# Side-chain edits in a minibinder against a bacterial nucleotidyltransferase domain

The target was a bacterial nucleotidyltransferase domain-containing protein.

Target sequence: MEREEVIREACGVIRRHLPATEFKVFLFGSWAKHTAEPASDIDLAVLGPKALDDMLLLRLQEEIAAIPTLRRIDVVDLHRTDERFRQEVLSHGQPL

Starting binder sequence: PSPAERGRQRREYAALKARFLALLQRFEAGGDARAIDAELADVFKELRAVARRSPDDPSLQAKVGTVLRLTPSVMGEVKSKIMQ

A model of the two together, with the target as the first chain:
């Protein structure tokens, strides 16, 4: 499964739980900056009107982990990060 | 911290999250509440250690925080079951 297909599959999982009308999704980290290492994670961030329920976020992460790929895929809620990190993702992350 | 150290802490987090979720599944399936309580305490302790070792990794801090916020609540539910 190619990187782009993995990203599309992960975004699809996110959208089943978090509608695009209320939630933004970003690709960030080394993949988004074209500095990915051989063991690179796919780093995704979500931003909605408020912080996600923590159990919902964990269940979402588990559903994404079931995607048949050797790559680690991480999802973070930007409401749960510090302001500097959130602004970095909003400024330089790739909207999905 | 070096890229290798960030990688180790991220891998340790992933293992701890998997342990946490497996313990929740065992609890919901009626597993041994005393054993689950002890294992949750270990997970909580180790997650706190990952957080302390990763002050400069904001995305890992957020992920660890998610599980840390849930661990005391889940432990409370498990302890309540033990006392029944």
């Amino acid at each position: 499964m190619e990187r782009e297909e993995v990203i599309r599959e992960a975004c699809g999982v996110i959208r089943r739980h978090l509608p695009a009308t209320e939630f933004k999704v970003f690709l960030f980290g080394s993949w988004a900056k074209h500095t990915a290492e051989p063991a690179s994670d796919i780093d995704l961030a979500v931003l909605g009107p408020k912080a996600l329920d923590d159990m919902l976020l964990l269940r979402l992460q588990e559903e994404i982990a079931a995607i048949p790929t050797l790559r680690r895929i991480d999802v973070v809620d930007l409401h749960r990060t510090d302001e500097r990190f959130r602004q970095e993702v909003l400024s330089h992350g790739q909207p999905l | 911290p070096s890229p290798a150290e960030r990688g180790r802490q991220r891998r340790e987090y992933a293992a701890l999250k998997a342990r946490f979720l497996a313990l929740l599944q065992r609890f919901e399936a009626g597993g041994d509440a005393r054993a689950i309580d002890a294992e949750l305490a270990d997970v909580f302790k180790e997650l706190r250690a990952v957080a302390r070792r990763s002050p400069d990794d904001p995305s890992l801090q957020a992920k660890v925080g998610t599980v840390l916020r849930l661990t005391p609540s889940v432990m409370g539910e498990v302890k309540s079951k033990i006392m029944q």

All structures and outcomes described here were predicted by computation, and none was measured experimentally.

## The later turns of binder helix 3

The L70->M edit likely disfavored complex formation. In helix 3 of the binder, L70 had rested against target D54, M55 and L58, whereas methionine kept only D54. Branched leucine appeared to fit this largely nonpolar patch better than a linear, flexible side chain.

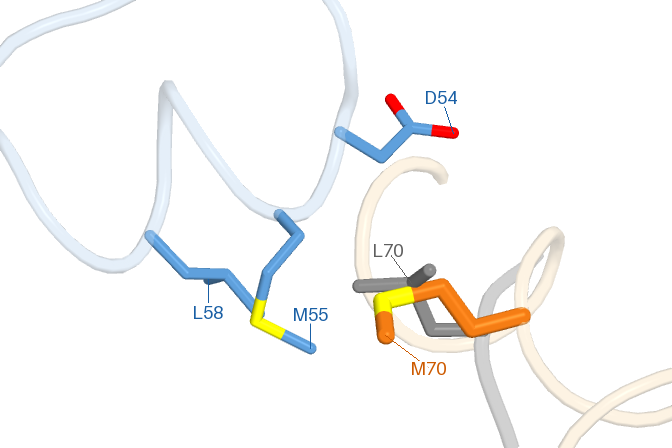
L70->M near target D54, M55 and L58, with the old side chain in gray, the new one in orange and target residues in blue. These views use one predicted model apiece and draw its polar contacts as dashes; the discussion ignores those that don't recur across predictions.

In the model, T66->R rendered the binder far less sticky toward the target. T66, a turn earlier in the helix, had lain against target D54 and L58, and the mutant could not be placed with confidence. A long, charged side chain may have found no room there.

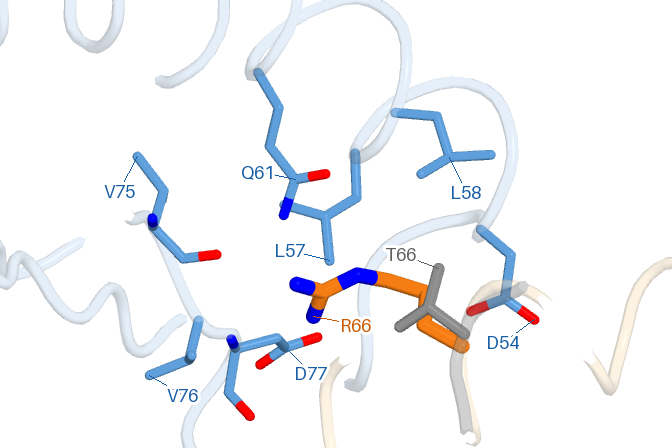
T66->R, laid onto the earlier pose, near target D54, L57, L58 and Q61.

Here S73->L raised predicted binding, and the mutant became the parent sequence. Neither residue at this helix 3 position touched the target consistently, so contacts did not explain the gain. Leucine's greater preference for helices may have contributed.

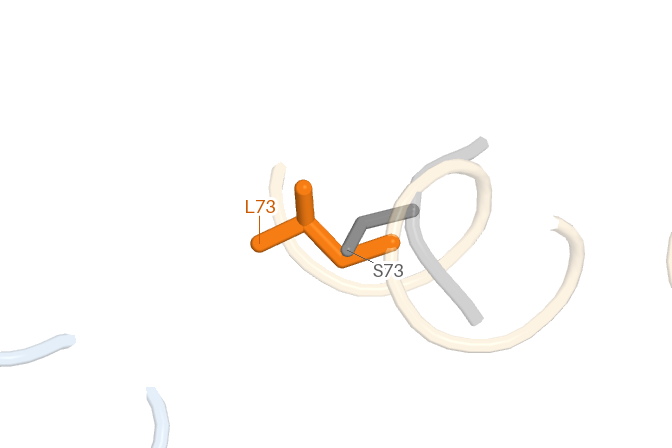
S73->L, with no target residue close enough to be drawn.

The S80->R edit likely left complex formation about the same and was not kept. Farther along binder helix 3, neither serine nor arginine made a lasting contact with the target.

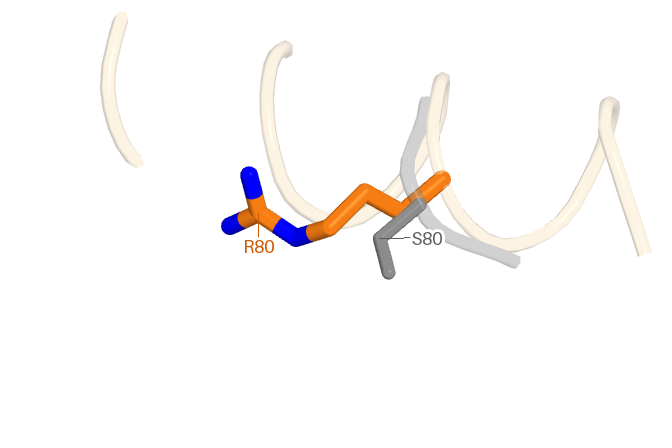
S80->R, with no target residue near enough to be shown.

## Binder helix 1 and target E62 and D74

L24->R was predicted to make the binder much stickier toward the target. In helix 1, L24 had only grazed target M55. Arginine lay against target L58 and formed a salt bridge with E62, pairing a long aliphatic stem with the leucine and a positive tip with the acid.

The pose also shifted. Binder Y13 gained packing and a hydrogen bond with target D74, and binder A14 met target R72. In exchange, binder R10, K17 and L21 lost their contacts with target D74, L58 and E62, respectively. The gain may therefore have reflected the whole rearrangement. This mutant, carrying S73->L/L24->R, became the parent sequence.

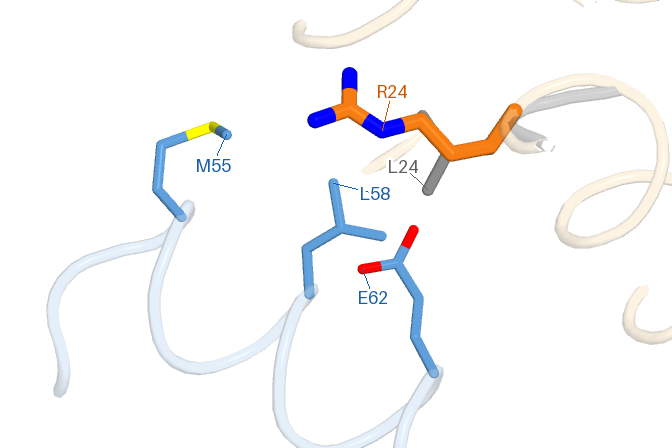
L24->R near target M55, L58 and E62, with the old binder laid onto the new pose.

Y13->N sharply lowered predicted binding. The shorter asparagine scarcely reached target D74, giving up the packing and hydrogen bond that tyrosine had supplied from helix 1. Binder P58 gained target F85, but binder S59 and T66 lost target F28 and L57. A polar group without tyrosine's ring and reach seemed insufficient.

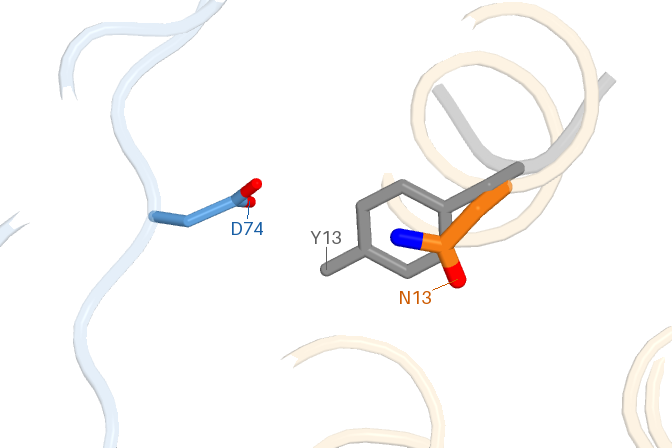
Y13->N beside target D74.

## The target's nonpolar patches and neighboring charges

The L70->R edit likely disfavored complex formation strongly. In the parent sequence, binder L70 contacted target D54, L57 and L58, of which arginine retained only L58. Binder K17 gained packing against target Q61 and D74, while binder T66 lost target L57. As with methionine, the result suggested that leucine's compact, nonpolar shape mattered here, even with an acid nearby.

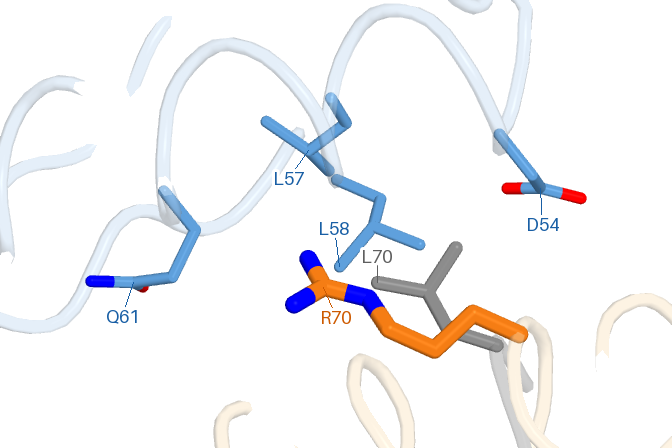
L70->R near target D54, L57, L58 and Q61.

S59->T left the modelled binder far less sticky. Early in helix 3, S59 had touched target F28, and threonine added V76 and F85. However, the pose shifted, parting binder Y13 from target D74 and binder A14 from target R72, although binder R10 and K17 found new salt bridges. Even an added methyl group seemed hard to accommodate in the parent pose.

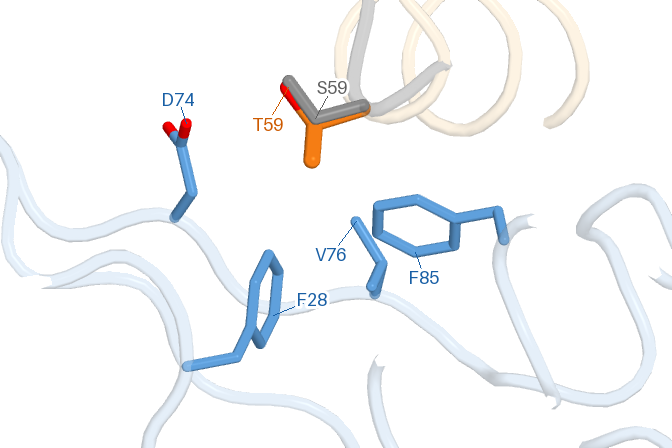
S59->T near target F28, D74, V76 and F85, with the old binder laid onto the new pose.

Here K17->E greatly lowered predicted binding. From helix 1, K17 had hydrogen-bonded to target Q61 and the backbone of I73 and formed a salt bridge with D74. Glutamate instead met target L58 and paired with R72, in a shifted pose that separated binder Y13 from target D74. A carboxylate could presumably replace neither the charge nor the hydrogen-bond donor of lysine.

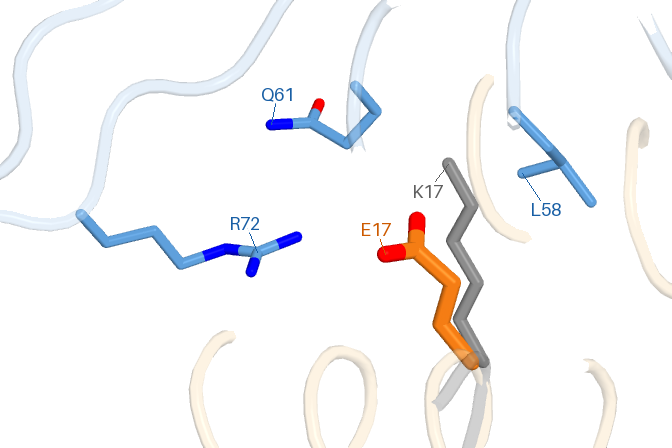
K17->E near target L58, Q61 and R72, with the old binder laid onto the new pose.

The S59->W edit likely disfavored complex formation. Tryptophan kept serine's contact with target F28, reached A32 and D43, and hydrogen-bonded to D43. Binder K63, however, lost its packing against D43, suggesting that the bulky ring gained contacts at a neighbor's expense.

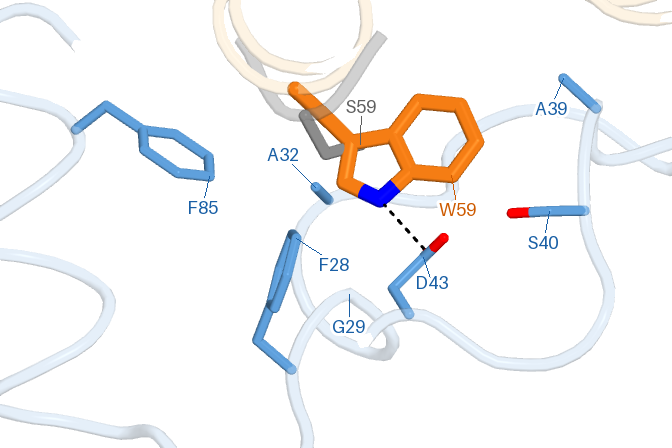
S59->W near target F28, A32, D43 and F85.

In the model, R69->E made the binder neither clearly more nor less sticky, and it was not kept. In helix 3, R69 had formed a salt bridge with target D54 while lying against the like-charged target R80. Glutamate paired with R80 and gave up D54, apparently an even trade.

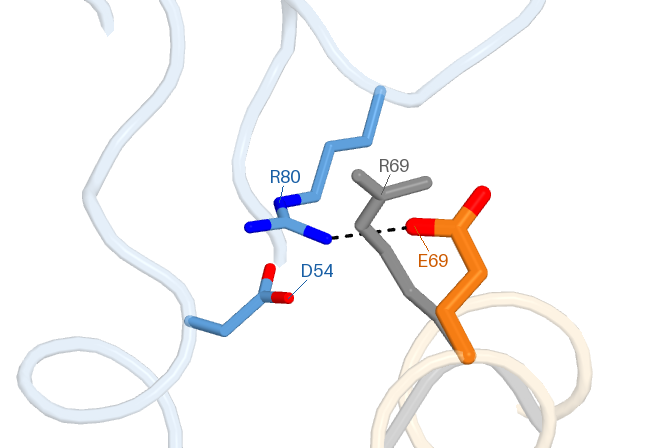
R69->E near target D54 and R80.

R24->K markedly lowered computed binding despite conserving the charge. Lysine touched target M55 and lost arginine's contacts with L58 and E62. The pose shifted, with binder K17 taking over target E62 and binder Y13 and A14 losing their partners. Arginine's longer reach and broad guanidinium group may have held an arrangement that neither lysine nor leucine supported.

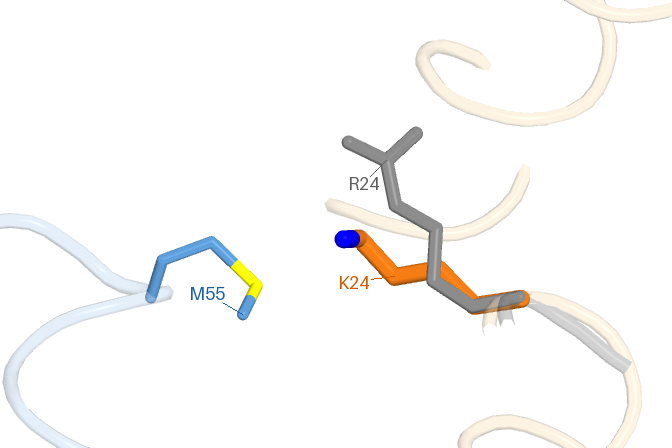
R24->K beside target M55, with the old binder laid onto the new pose.

## The early turns of binder helix 3

The S59->K edit likely weighed heavily against complex formation. Lysine kept target F28, added F85 and formed salt bridges with D43 and D74. Yet the pose moved, and binder Y13 and A14 again lost target D74 and R72. Every larger residue tried at position 59 had added local contacts and fared worse, suggesting that a small side chain best preserved the surrounding interface.

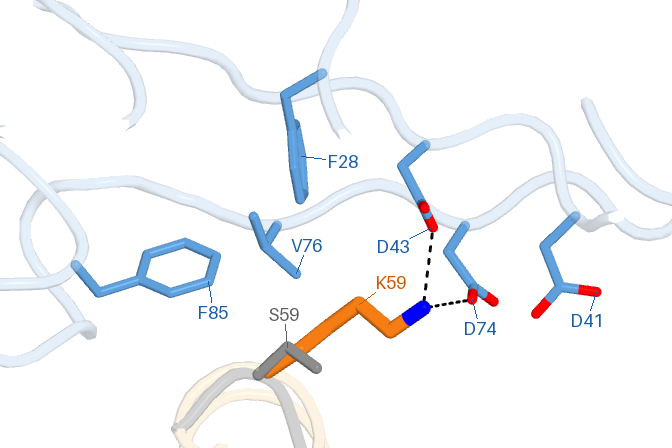
S59->K near target F28, D43, D74 and F85, with the old binder laid onto the new pose.

A62->L was expected to render the binder less sticky. Binder A62 had touched target F85, and leucine extended this to V76 and T81. Binder S59 lost target F28, however, and binder K63 lost its packing against target D43. The extra bulk may have pushed these neighbors away from their partners.

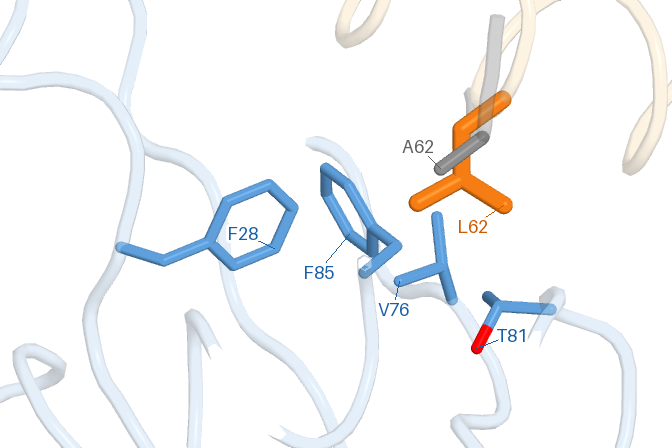
A62->L near target F28, V76, T81 and F85.

## Binder helix 1 at the target strand

Here K17->R substantially lowered predicted binding. Arginine lay against target L58 and Q61 and paired with E62, abandoning lysine's bonds to Q61, the I73 backbone and D74. Binder K63 also lost its salt bridge with target D41, and binder L73 its contact with target M55. Since both glutamate and arginine forfeited lysine's network, the site seemed to depend on geometry as well as charge.

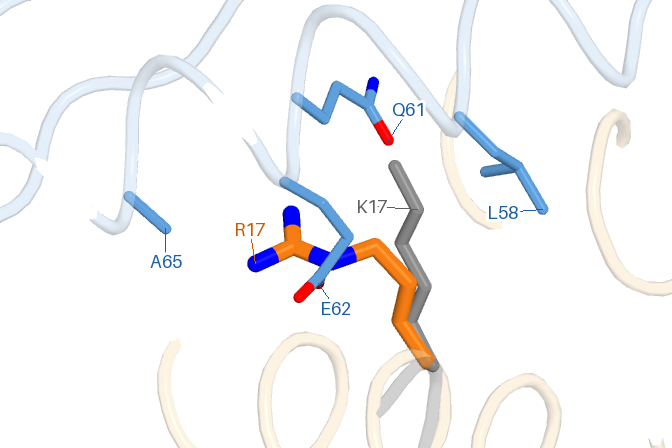
K17->R near target L58, Q61, E62 and A65.

The Y13->K edit likely disfavored complex formation strongly. Although lysine could in principle pair with target D74, the mutant yielded no reliable pose. Together with the asparagine mutant, this suggested that tyrosine's combination of ring packing and hydrogen bonding was hard to replace.

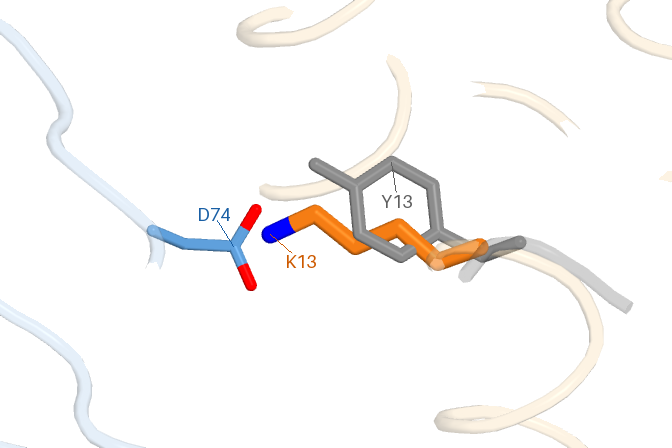
Y13->K, laid onto the earlier pose, beside target D74.

## What the predictions favored

The best design carried L24->R/S73->L. It was predicted to bind far better than the starting design, with a confidently modelled interface.

Final binder sequence: PSPAERGRQRREYAALKARFLALRQRFEAGGDARAIDAELADVFKELRAVARRSPDDPSLQAKVGTVLRLTPLVMGEVKSKIMQ

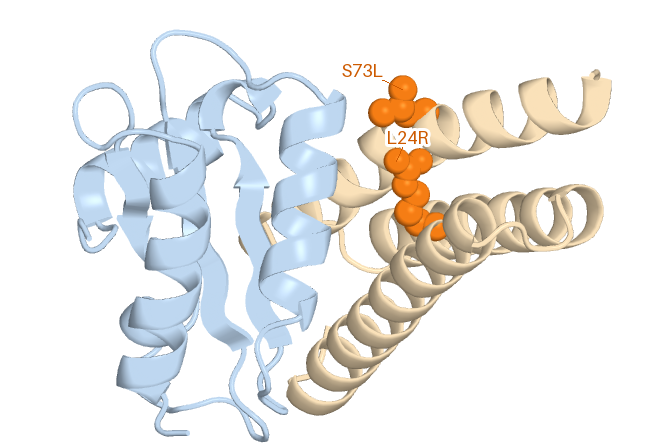
The final complex, with the target in pale blue, the binder in pale orange and side chains that differ from the start as orange spheres.

On helix 1, the predictions favored Y13 and K17 at target D74, with the lysine also bonding to Q61 and the I73 backbone. They favored arginine at binder position 24 to span target L58 and E62. On helix 3, K63, which was never edited, paired with the target acids D41, D43 and D74.

The target patch around D54, M55, L57 and L58 was best served by compact or nonpolar binder side chains: T66, L70 and L73, the last of which touched D54 and M55 in the final pose. Near target F28 and F85, small residues at binder positions 59 and 62 were preferred. Binder position 69 tolerated either charge, and position 80 accepted arginine with little effect.

The predictions argued against added bulk at binder positions 59 and 62, arginine at 66 or 70, and even conservative exchanges such as K17->R, R24->K and L70->M. New local contacts were no advantage when they displaced the existing network around target D74 and D43.